Our target is the catalytic domain of an S9 prolyl oligopeptidase family protein from Pseudomonadota. Its site combines a β-strand with neighbouring helices that offer hydrophobic patches and scattered charges.

Here is the target: MDQFGADAWGSWYLGEGGDYFWLEAFPAILQSARDLCGGGGALYCWGSSMGGYASILHGTLNRARAIYANVPQTRLLGSTYSETSMKRFFEPIFGESEDRRYNDLRSLFKAPRKTTYFLCFNQLESGDYFAEQGLRFINHLQATGNKFYLEVRPTDAHGKNHGITETIRLFNKYR

And here is our starting design, a 71-residue minibinder: REFDIRFTPVPLSALIDYTGDTAEILEEDADENDVQVFRVEVAGTTAFIINIRDKGSTDPSDVKLVDVSPS

Computed backbone of the complex, before any changes:
């Protein structure tokens, strides 16, 4: 469990007070894994909810071949999700830092990347989830020439419904 | 900054127990592929790495990082 953030709920794999520990830790973990496993292999990331956010963030910054994000958050502070319930968990991540690039994952995309994104959203989640976390992000990927596959489920349940095996089959089919 | 990164080989079941995925599906993949699972620990946080390669392949192993947040 990511040990940063209020009540140890995690820091969406960023850090605390604008000290973004995970931006440094993830590349180190990746390098160690490559050393252990023979090097040279492609990076793939997947996660759900908070892990979906993290998979997009770290996978993109480290040039993953593909990323699967199940019901991710793509904007933290300023979203309905934040303002109605989660603000006290998001604010400590950024503290008083002026570096807010990672508050909104759209900041990662200014031009086409080689990464392929597999995005899964629940259409009917409360808090305007699909509009604010889904469509807003997807529109930006489209506008910046980035590749994605999109699944939208007509459900209001926010759950980790796709397992590792289905994700691996998806990656294997399209790599 | 310095990182104390610990990799521990673990059975596939450890990953499934932690993430809540079904064991029989991943065991089926292990029957058809070379599968390695490592638990990775950094600063009290746990992650998992899965390397899956076609059985008998000499290609480099892909690195697949798994979100470590409990369901």
């Amino acid at each position: 469990m990511d040990q940063f953030g209020a009540d140890a709920w995690g820091s969406w794999y960023l850090g605390e007070g604008g000290d973004y520990f995970w931006l440094e830790a993830f590349p180190a973990i990746l390098q160690s894994a490559r050393d252990l496993c023979g090097g040279g292999g492609a990076l793939y990331c997947w996660g759900s909810s908070m892990g979906g956010y993290a998979s997009i963030l770290h996978g993109t910054l480290n040039r993953a071949r593909a990323i699967y994000a199940n019901v991710p958050q793509t904007r933290l502070l300023g979203s309905t999700y934040s303002e109605t319930s989660m603000k006290r968990f998001f604010e400590p991540i950024f503290g008083e830092s002026e570096d807010r690039r990672y508050n909104d994952l759209r900041s990662l995309f200014k031009a086409p990347r080689k990464t392929t994104y597999f995005l899964c959203f629940n259409q009917l989640e409360s808090g305007d989830y699909f509009a604010e976390q889904g469509l807003r992000f997807i529109n930006h990927l489209q506008a910046t020439g980035n590749k994605f596959y999109l699944e939208v489920r007509p459900t209001d349940a926010h759950g980790k419904n796709h397992g590792i095996t289905e994700t691996i089959r998806l990656f294997n089919k399209y790599r | 900054r310095e990182f104390d990164i610990r990799f521990t080989p673990v059975p596939l079941s450890a990953l499934i127990d932690y993430t809540g995925d079904t064991a029989e599906i991943l065991e089926e993949d292990a029957d058809e592929n070379d599968v390695q699972v490592f638990r990775v620990e950094v600063a009290g946080t746990t992650a998992f790495i899965i390397n899956i390669r076609d059985k008998g392949s000499t290609d480099p192993s892909d690195v697949k990082l798994v979100d470590v947040s409990p369901s």

Every structure and binding effect we discuss is computed, and none is measured. At the start, the binder's F3, I5 and F7 lie along the target helix spanning F21 to L36. Its second helix faces the target's I164, T165 and R169, and its fourth strand pairs with the target's strand.

We begin with I5Y and P70E, and with these mutations in place, predicted binding falls. The binder's I5, in a loop, rests against the target's A28 and I29, while its P70 has no steady partner. Tyrosine may be too bulky here, but the variant cannot be placed reliably, and either mutation could be responsible.

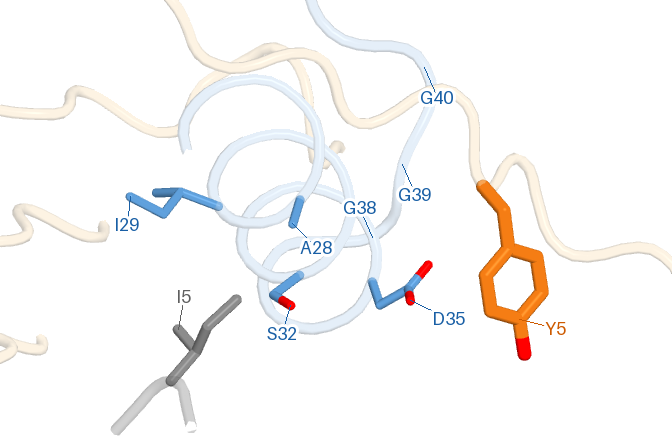
I5Y is overlaid on the earlier pose, with the old side chain gray, the new one orange and target residues, including A28 and I29, blue. Throughout, dashed lines are the polar contacts of just the one model drawn; some don't hold up in repeat predictions, and the text doesn't count them.

For S71R, the predicted outcome against the starting design is a loss. The binder's terminal serine only grazes the target's K160. Arginine might repel that lysine, but with no dependable pose, the contacts do not settle it.

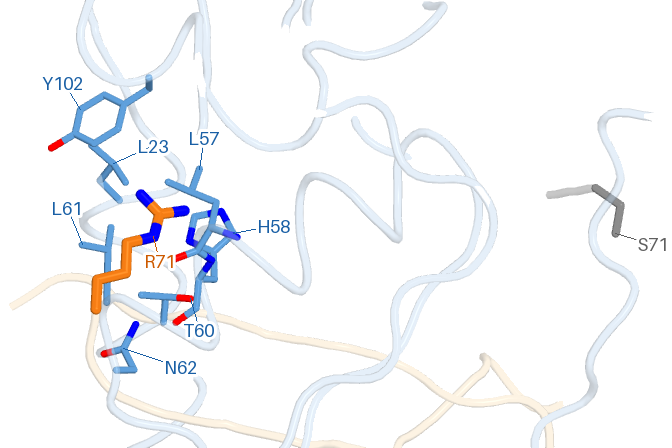
S71R is overlaid on the earlier pose near the target's L57, H58 and L61.

Round three pairs F7L with G44A, which is predicted to harm binding. The binder's F7, on its first strand, covers the target's S32, A33 and L36, while its loop residue G44 brushes the target's M1. No clear pose emerges. Leucine may cover less surface, or alanine may stiffen the loop.

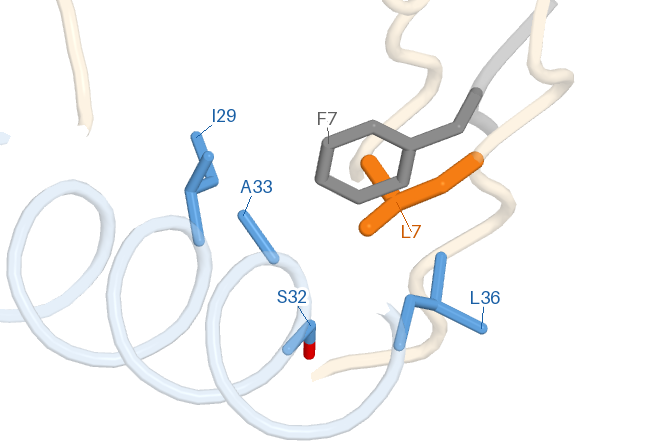
F7L appears with the target's I29, S32, A33 and L36.

With G44Q and V63W, modelled engagement of the target wanes. The binder's V63, in a loop, makes a backbone hydrogen bond with the target's A42. Both replacements add bulk, so crowding is plausible, though the variant's placement is uncertain.

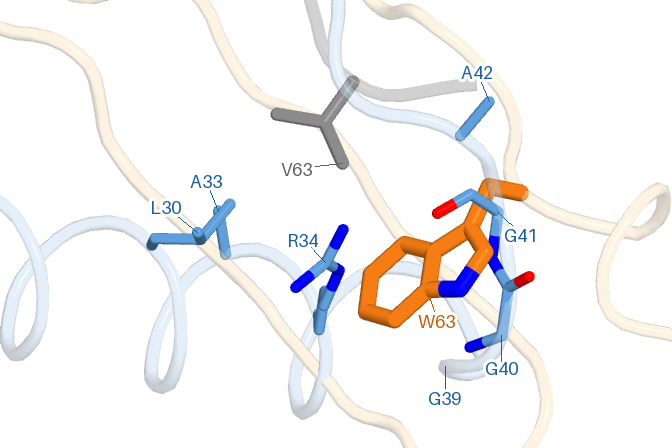
V63W is overlaid on the earlier pose near the target's R34, G41 and A42.

In the variant carrying F3R and F7I, predicted binding is weaker than at the start. The binder's F3 normally nestles among the target's F21, E24, A25 and A28. This round removes both aromatic rings from that contact strip and leaves no reliable pose. Lost hydrophobic coverage is a reasonable guess.

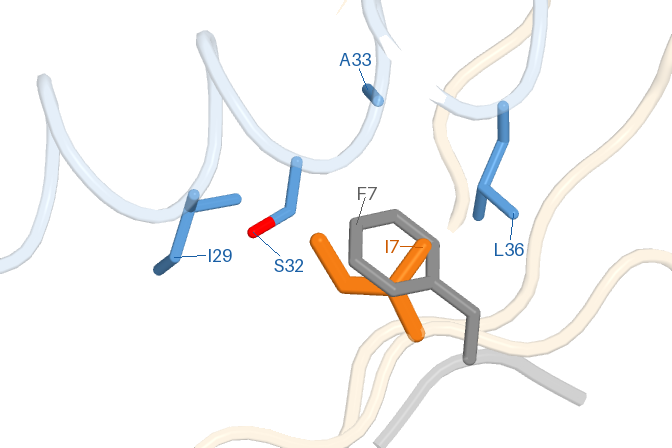
F7I appears with the target's I29, S32, A33 and L36.

Next comes V63D, and all told, this variant is predicted to bind far more strongly. The binder's D63 keeps the backbone bond to the target's A42, but the pose shifts. The binder's F38 and R53 now reach the target's C37, and its D54 forms a salt bridge with the target's R175. Aspartate may suit this loop better than branched valine, letting the binder settle differently. We carry V63D forward.

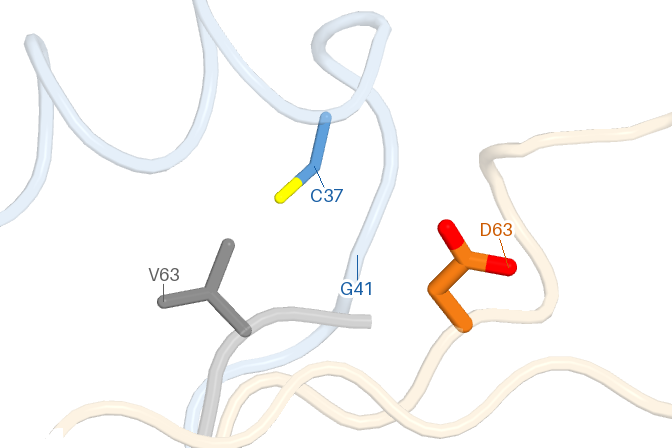
V63D appears near the target's C37 and G41, with the earlier binder overlaid on the new pose.

With L65I added, predicted binding falls sharply. On the fourth strand, the binder's L65 touches the target's A33 and bonds through its backbone to the target's A42 and Y44. The variant has no trustworthy pose. Isoleucine is similarly hydrophobic but branches nearer the backbone, so shape probably matters.

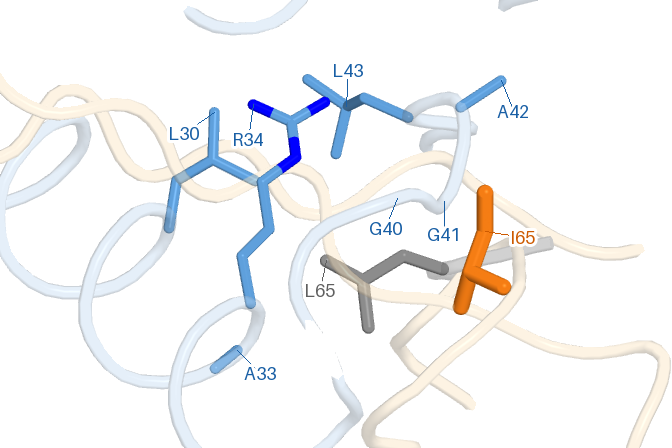
L65I is overlaid on the earlier pose near the target's A33, R34 and A42.

For P70K with S71W, the computed outcome against the best design so far is a large loss. In the binder's tail, P70 now leans on the target's W46, and S71 skims the target's S48, M50 and G51. Larger residues may not fit, but the variant cannot be positioned well enough to tell.

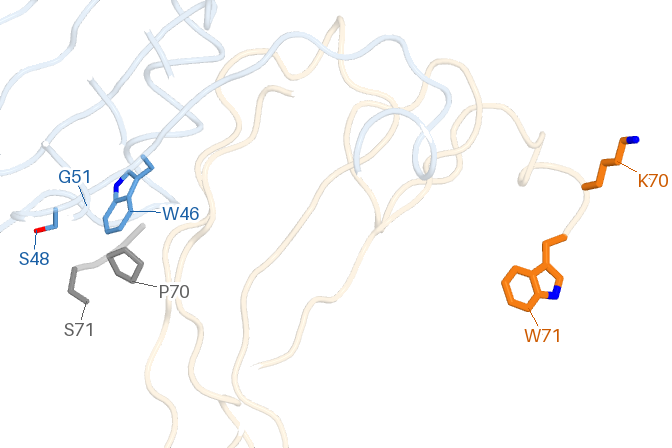
P70K and S71W are overlaid on the earlier pose near the target's W46, S48 and G51.

V68N is predicted to be very harmful to binding. The binder's V68, on the fourth strand, sits against the target's W46 and I164. No reliable complex emerges with asparagine, whose polar amide is probably costly to bury between those hydrophobic neighbours.

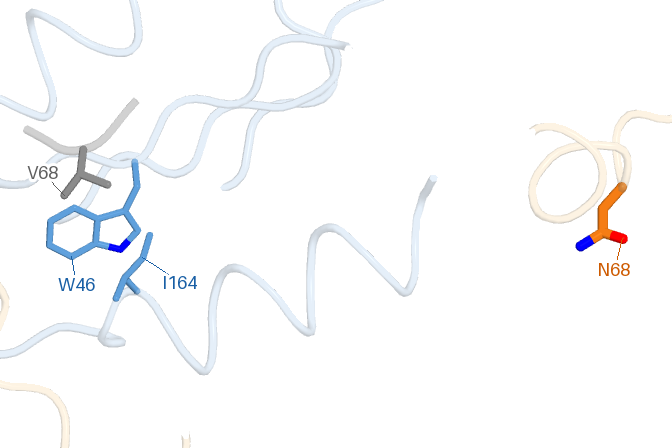
V68N is overlaid on the earlier pose beside the target's W46 and I164.

With E28D, modelled engagement drops steeply. The binder's E28 reaches from the second helix to form a salt bridge with the target's R169. Aspartate keeps the charge but is shorter and less comfortable in helices. Either could matter, and the variant's pose is unresolved.

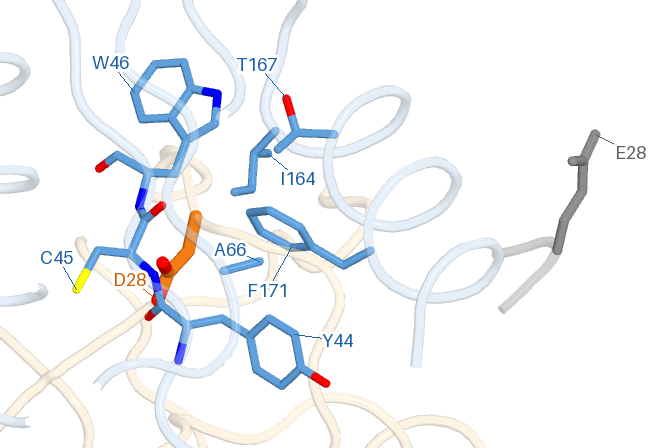
E28D is overlaid on the earlier pose near the target's Y44, W46 and I164.

In the variant with I25E and D67L, predicted binding is far stronger than in the best design so far. The binder's helix position 25 still touches the target's T165. Its strand position 67 still meets the target's F26 and pairs with the target's Y44 and W46. Elsewhere, the binder's T19 gains the target's W46 and its D29 gains the target's T165, while its R53 and D54 lose their recent links. Replacing a charge with leucine beside an aromatic ring plausibly helps, but this round cannot separate the mutations. We keep both.

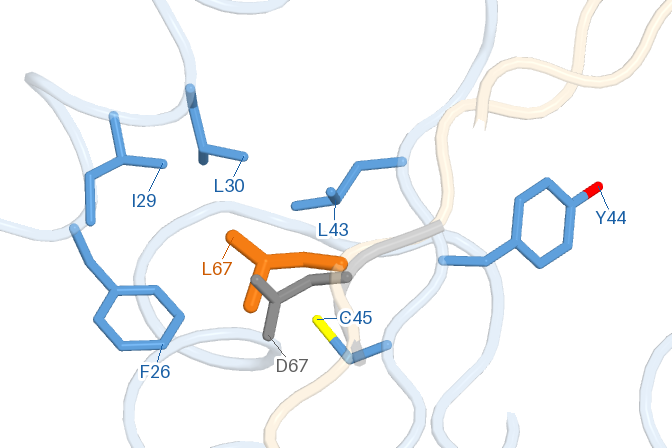
D67L appears with the target's F26, I29, L30 and Y44.

All told, the S69T variant is expected to bind about the same. At the end of the binder's fourth strand, threonine preserves the backbone pairing and the contacts with the target's Y13 and G51, and also reaches the target's F26 and A54. The extra contact brings no clear benefit, so serine stays.

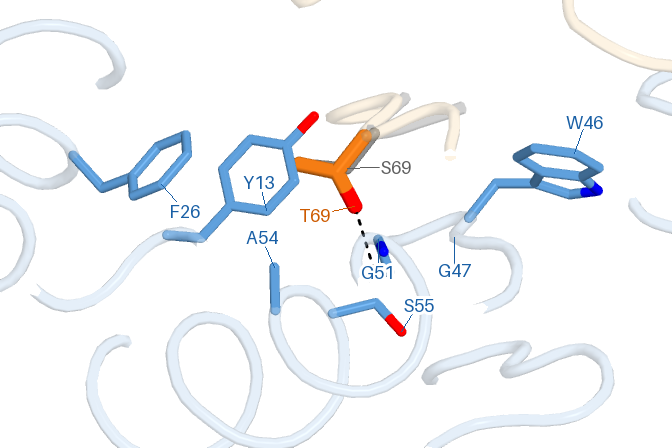
S69T appears with the target's Y13, F26, G51 and A54.

With D21Q in place, predicted binding falls a long way. The binder's loop residue D21 hydrogen bonds to the backbone of the target's I164 and T165, at the start of a helix. Glutamine stays in contact but loses the bond to that threonine's backbone. This suggests that a short, negative side chain caps the helix better.

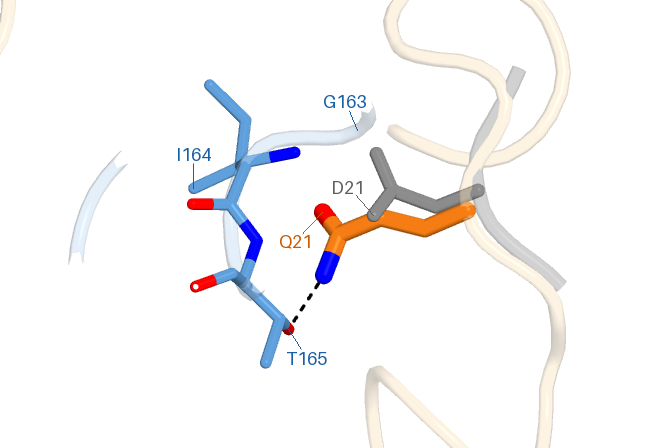
D21Q appears with the target's G163, I164 and T165.

For T19Y, the predicted result against the best design so far is a loss. The binder's loop residue T19 touches the target's W46 and I164, whereas tyrosine retains only the tryptophan contact. The binder's S69 also loses its backbone pairing with the target's S48, so the larger ring may disturb the strand.

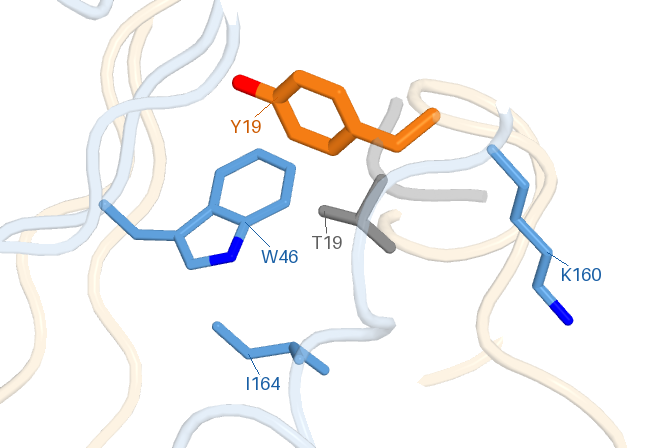
T19Y appears with the target's W46, K160 and I164.

L67V is predicted to be of little consequence for binding. Valine keeps the binder's contact with the target's F26 and the same strand pairing. Either hydrophobic side chain apparently serves, and leucine stays.

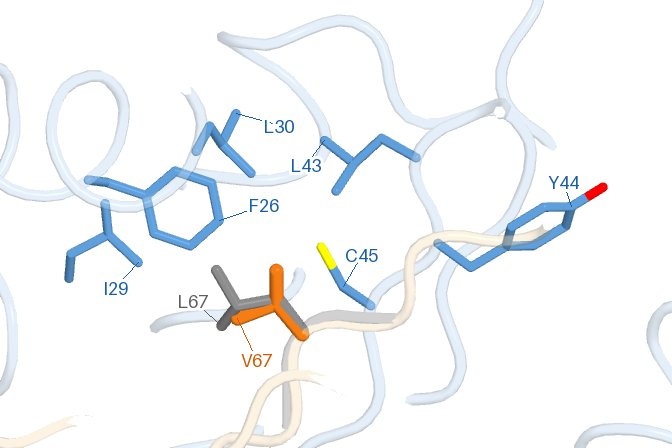
L67V appears with the target's F26, I29, L30 and Y44.

With D29L, modelled engagement intensifies. On the binder's second helix, D29 hydrogen bonds to the target's T165. Leucine gives up that bond, stays against the threonine and reaches the target's I168. Hydrophobic contact seems worth more here than the polar bond, and leucine may also steady the helix. We keep D29L.

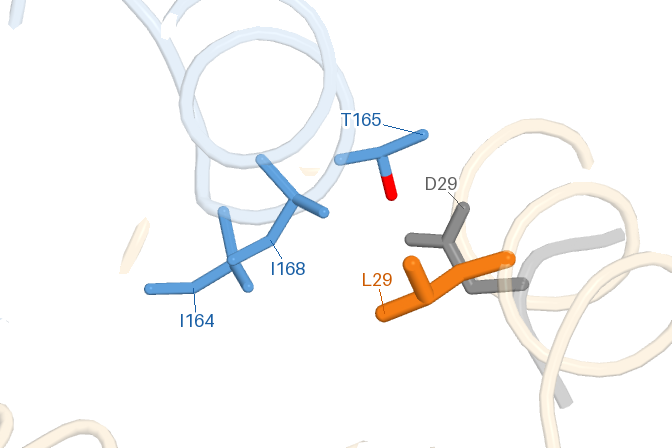
D29L appears with the target's I164, T165 and I168.

In the I49F variant, predicted binding is about as strong as in the best design so far. On the third strand, the binder's I49 touches the target's A33, and phenylalanine adds the target's C37. However, the binder's L65 and F38 lose their respective contacts with those same residues. The changes may cancel, and isoleucine stays.

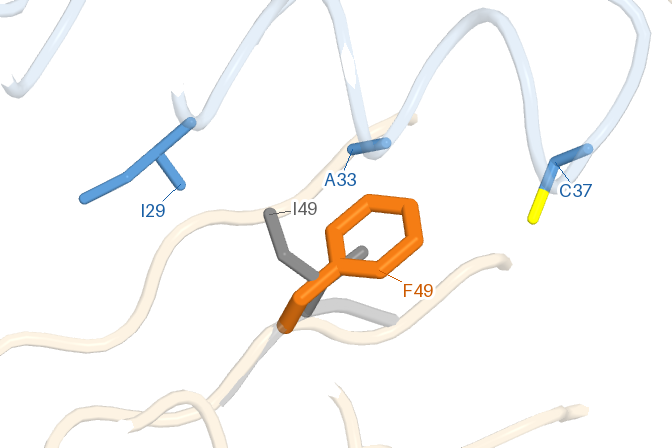
I49F appears with the target's I29, A33 and C37.

The best design overall therefore carries I25E, D29L, V63D and D67L. It has a confidently modelled interface and is predicted to bind far better than the start.

Here is its sequence: REFDIRFTPVPLSALIDYTGDTAEELEELADENDVQVFRVEVAGTTAFIINIRDKGSTDPSDDKLVLVSPS

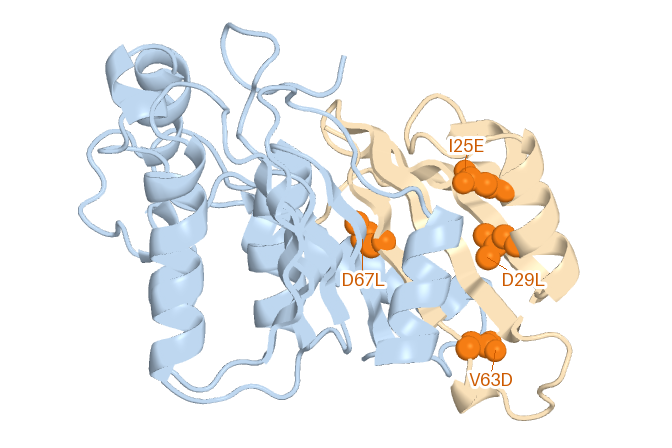
The whole final complex shows the target in pale blue and the binder in pale orange, with side chains that differ from the start as orange spheres.

So what does this target want? The predictions favor a binder strand paired along the target's A42 to S48, with leucine at binder position 65, leucine or valine at 67, valine at 68 and serine or threonine at 69. Aspartate is favored at 63, leading into that strand. Facing the target helix that begins at I164, they favor a binder with compact T19, capping D21, hydrophobic L29 and E28 reaching for the target's R169. The binder's F3, I5 and F7 look worth keeping, although they, like its position 25, are changed only in paired mutations.

The predictions argue against asparagine at binder position 68, a bulky ring at 19 and large residues in the tail. They also counsel care with seemingly mild swaps at 21, 28 and 65, and they do not reward added contacts for their own sake.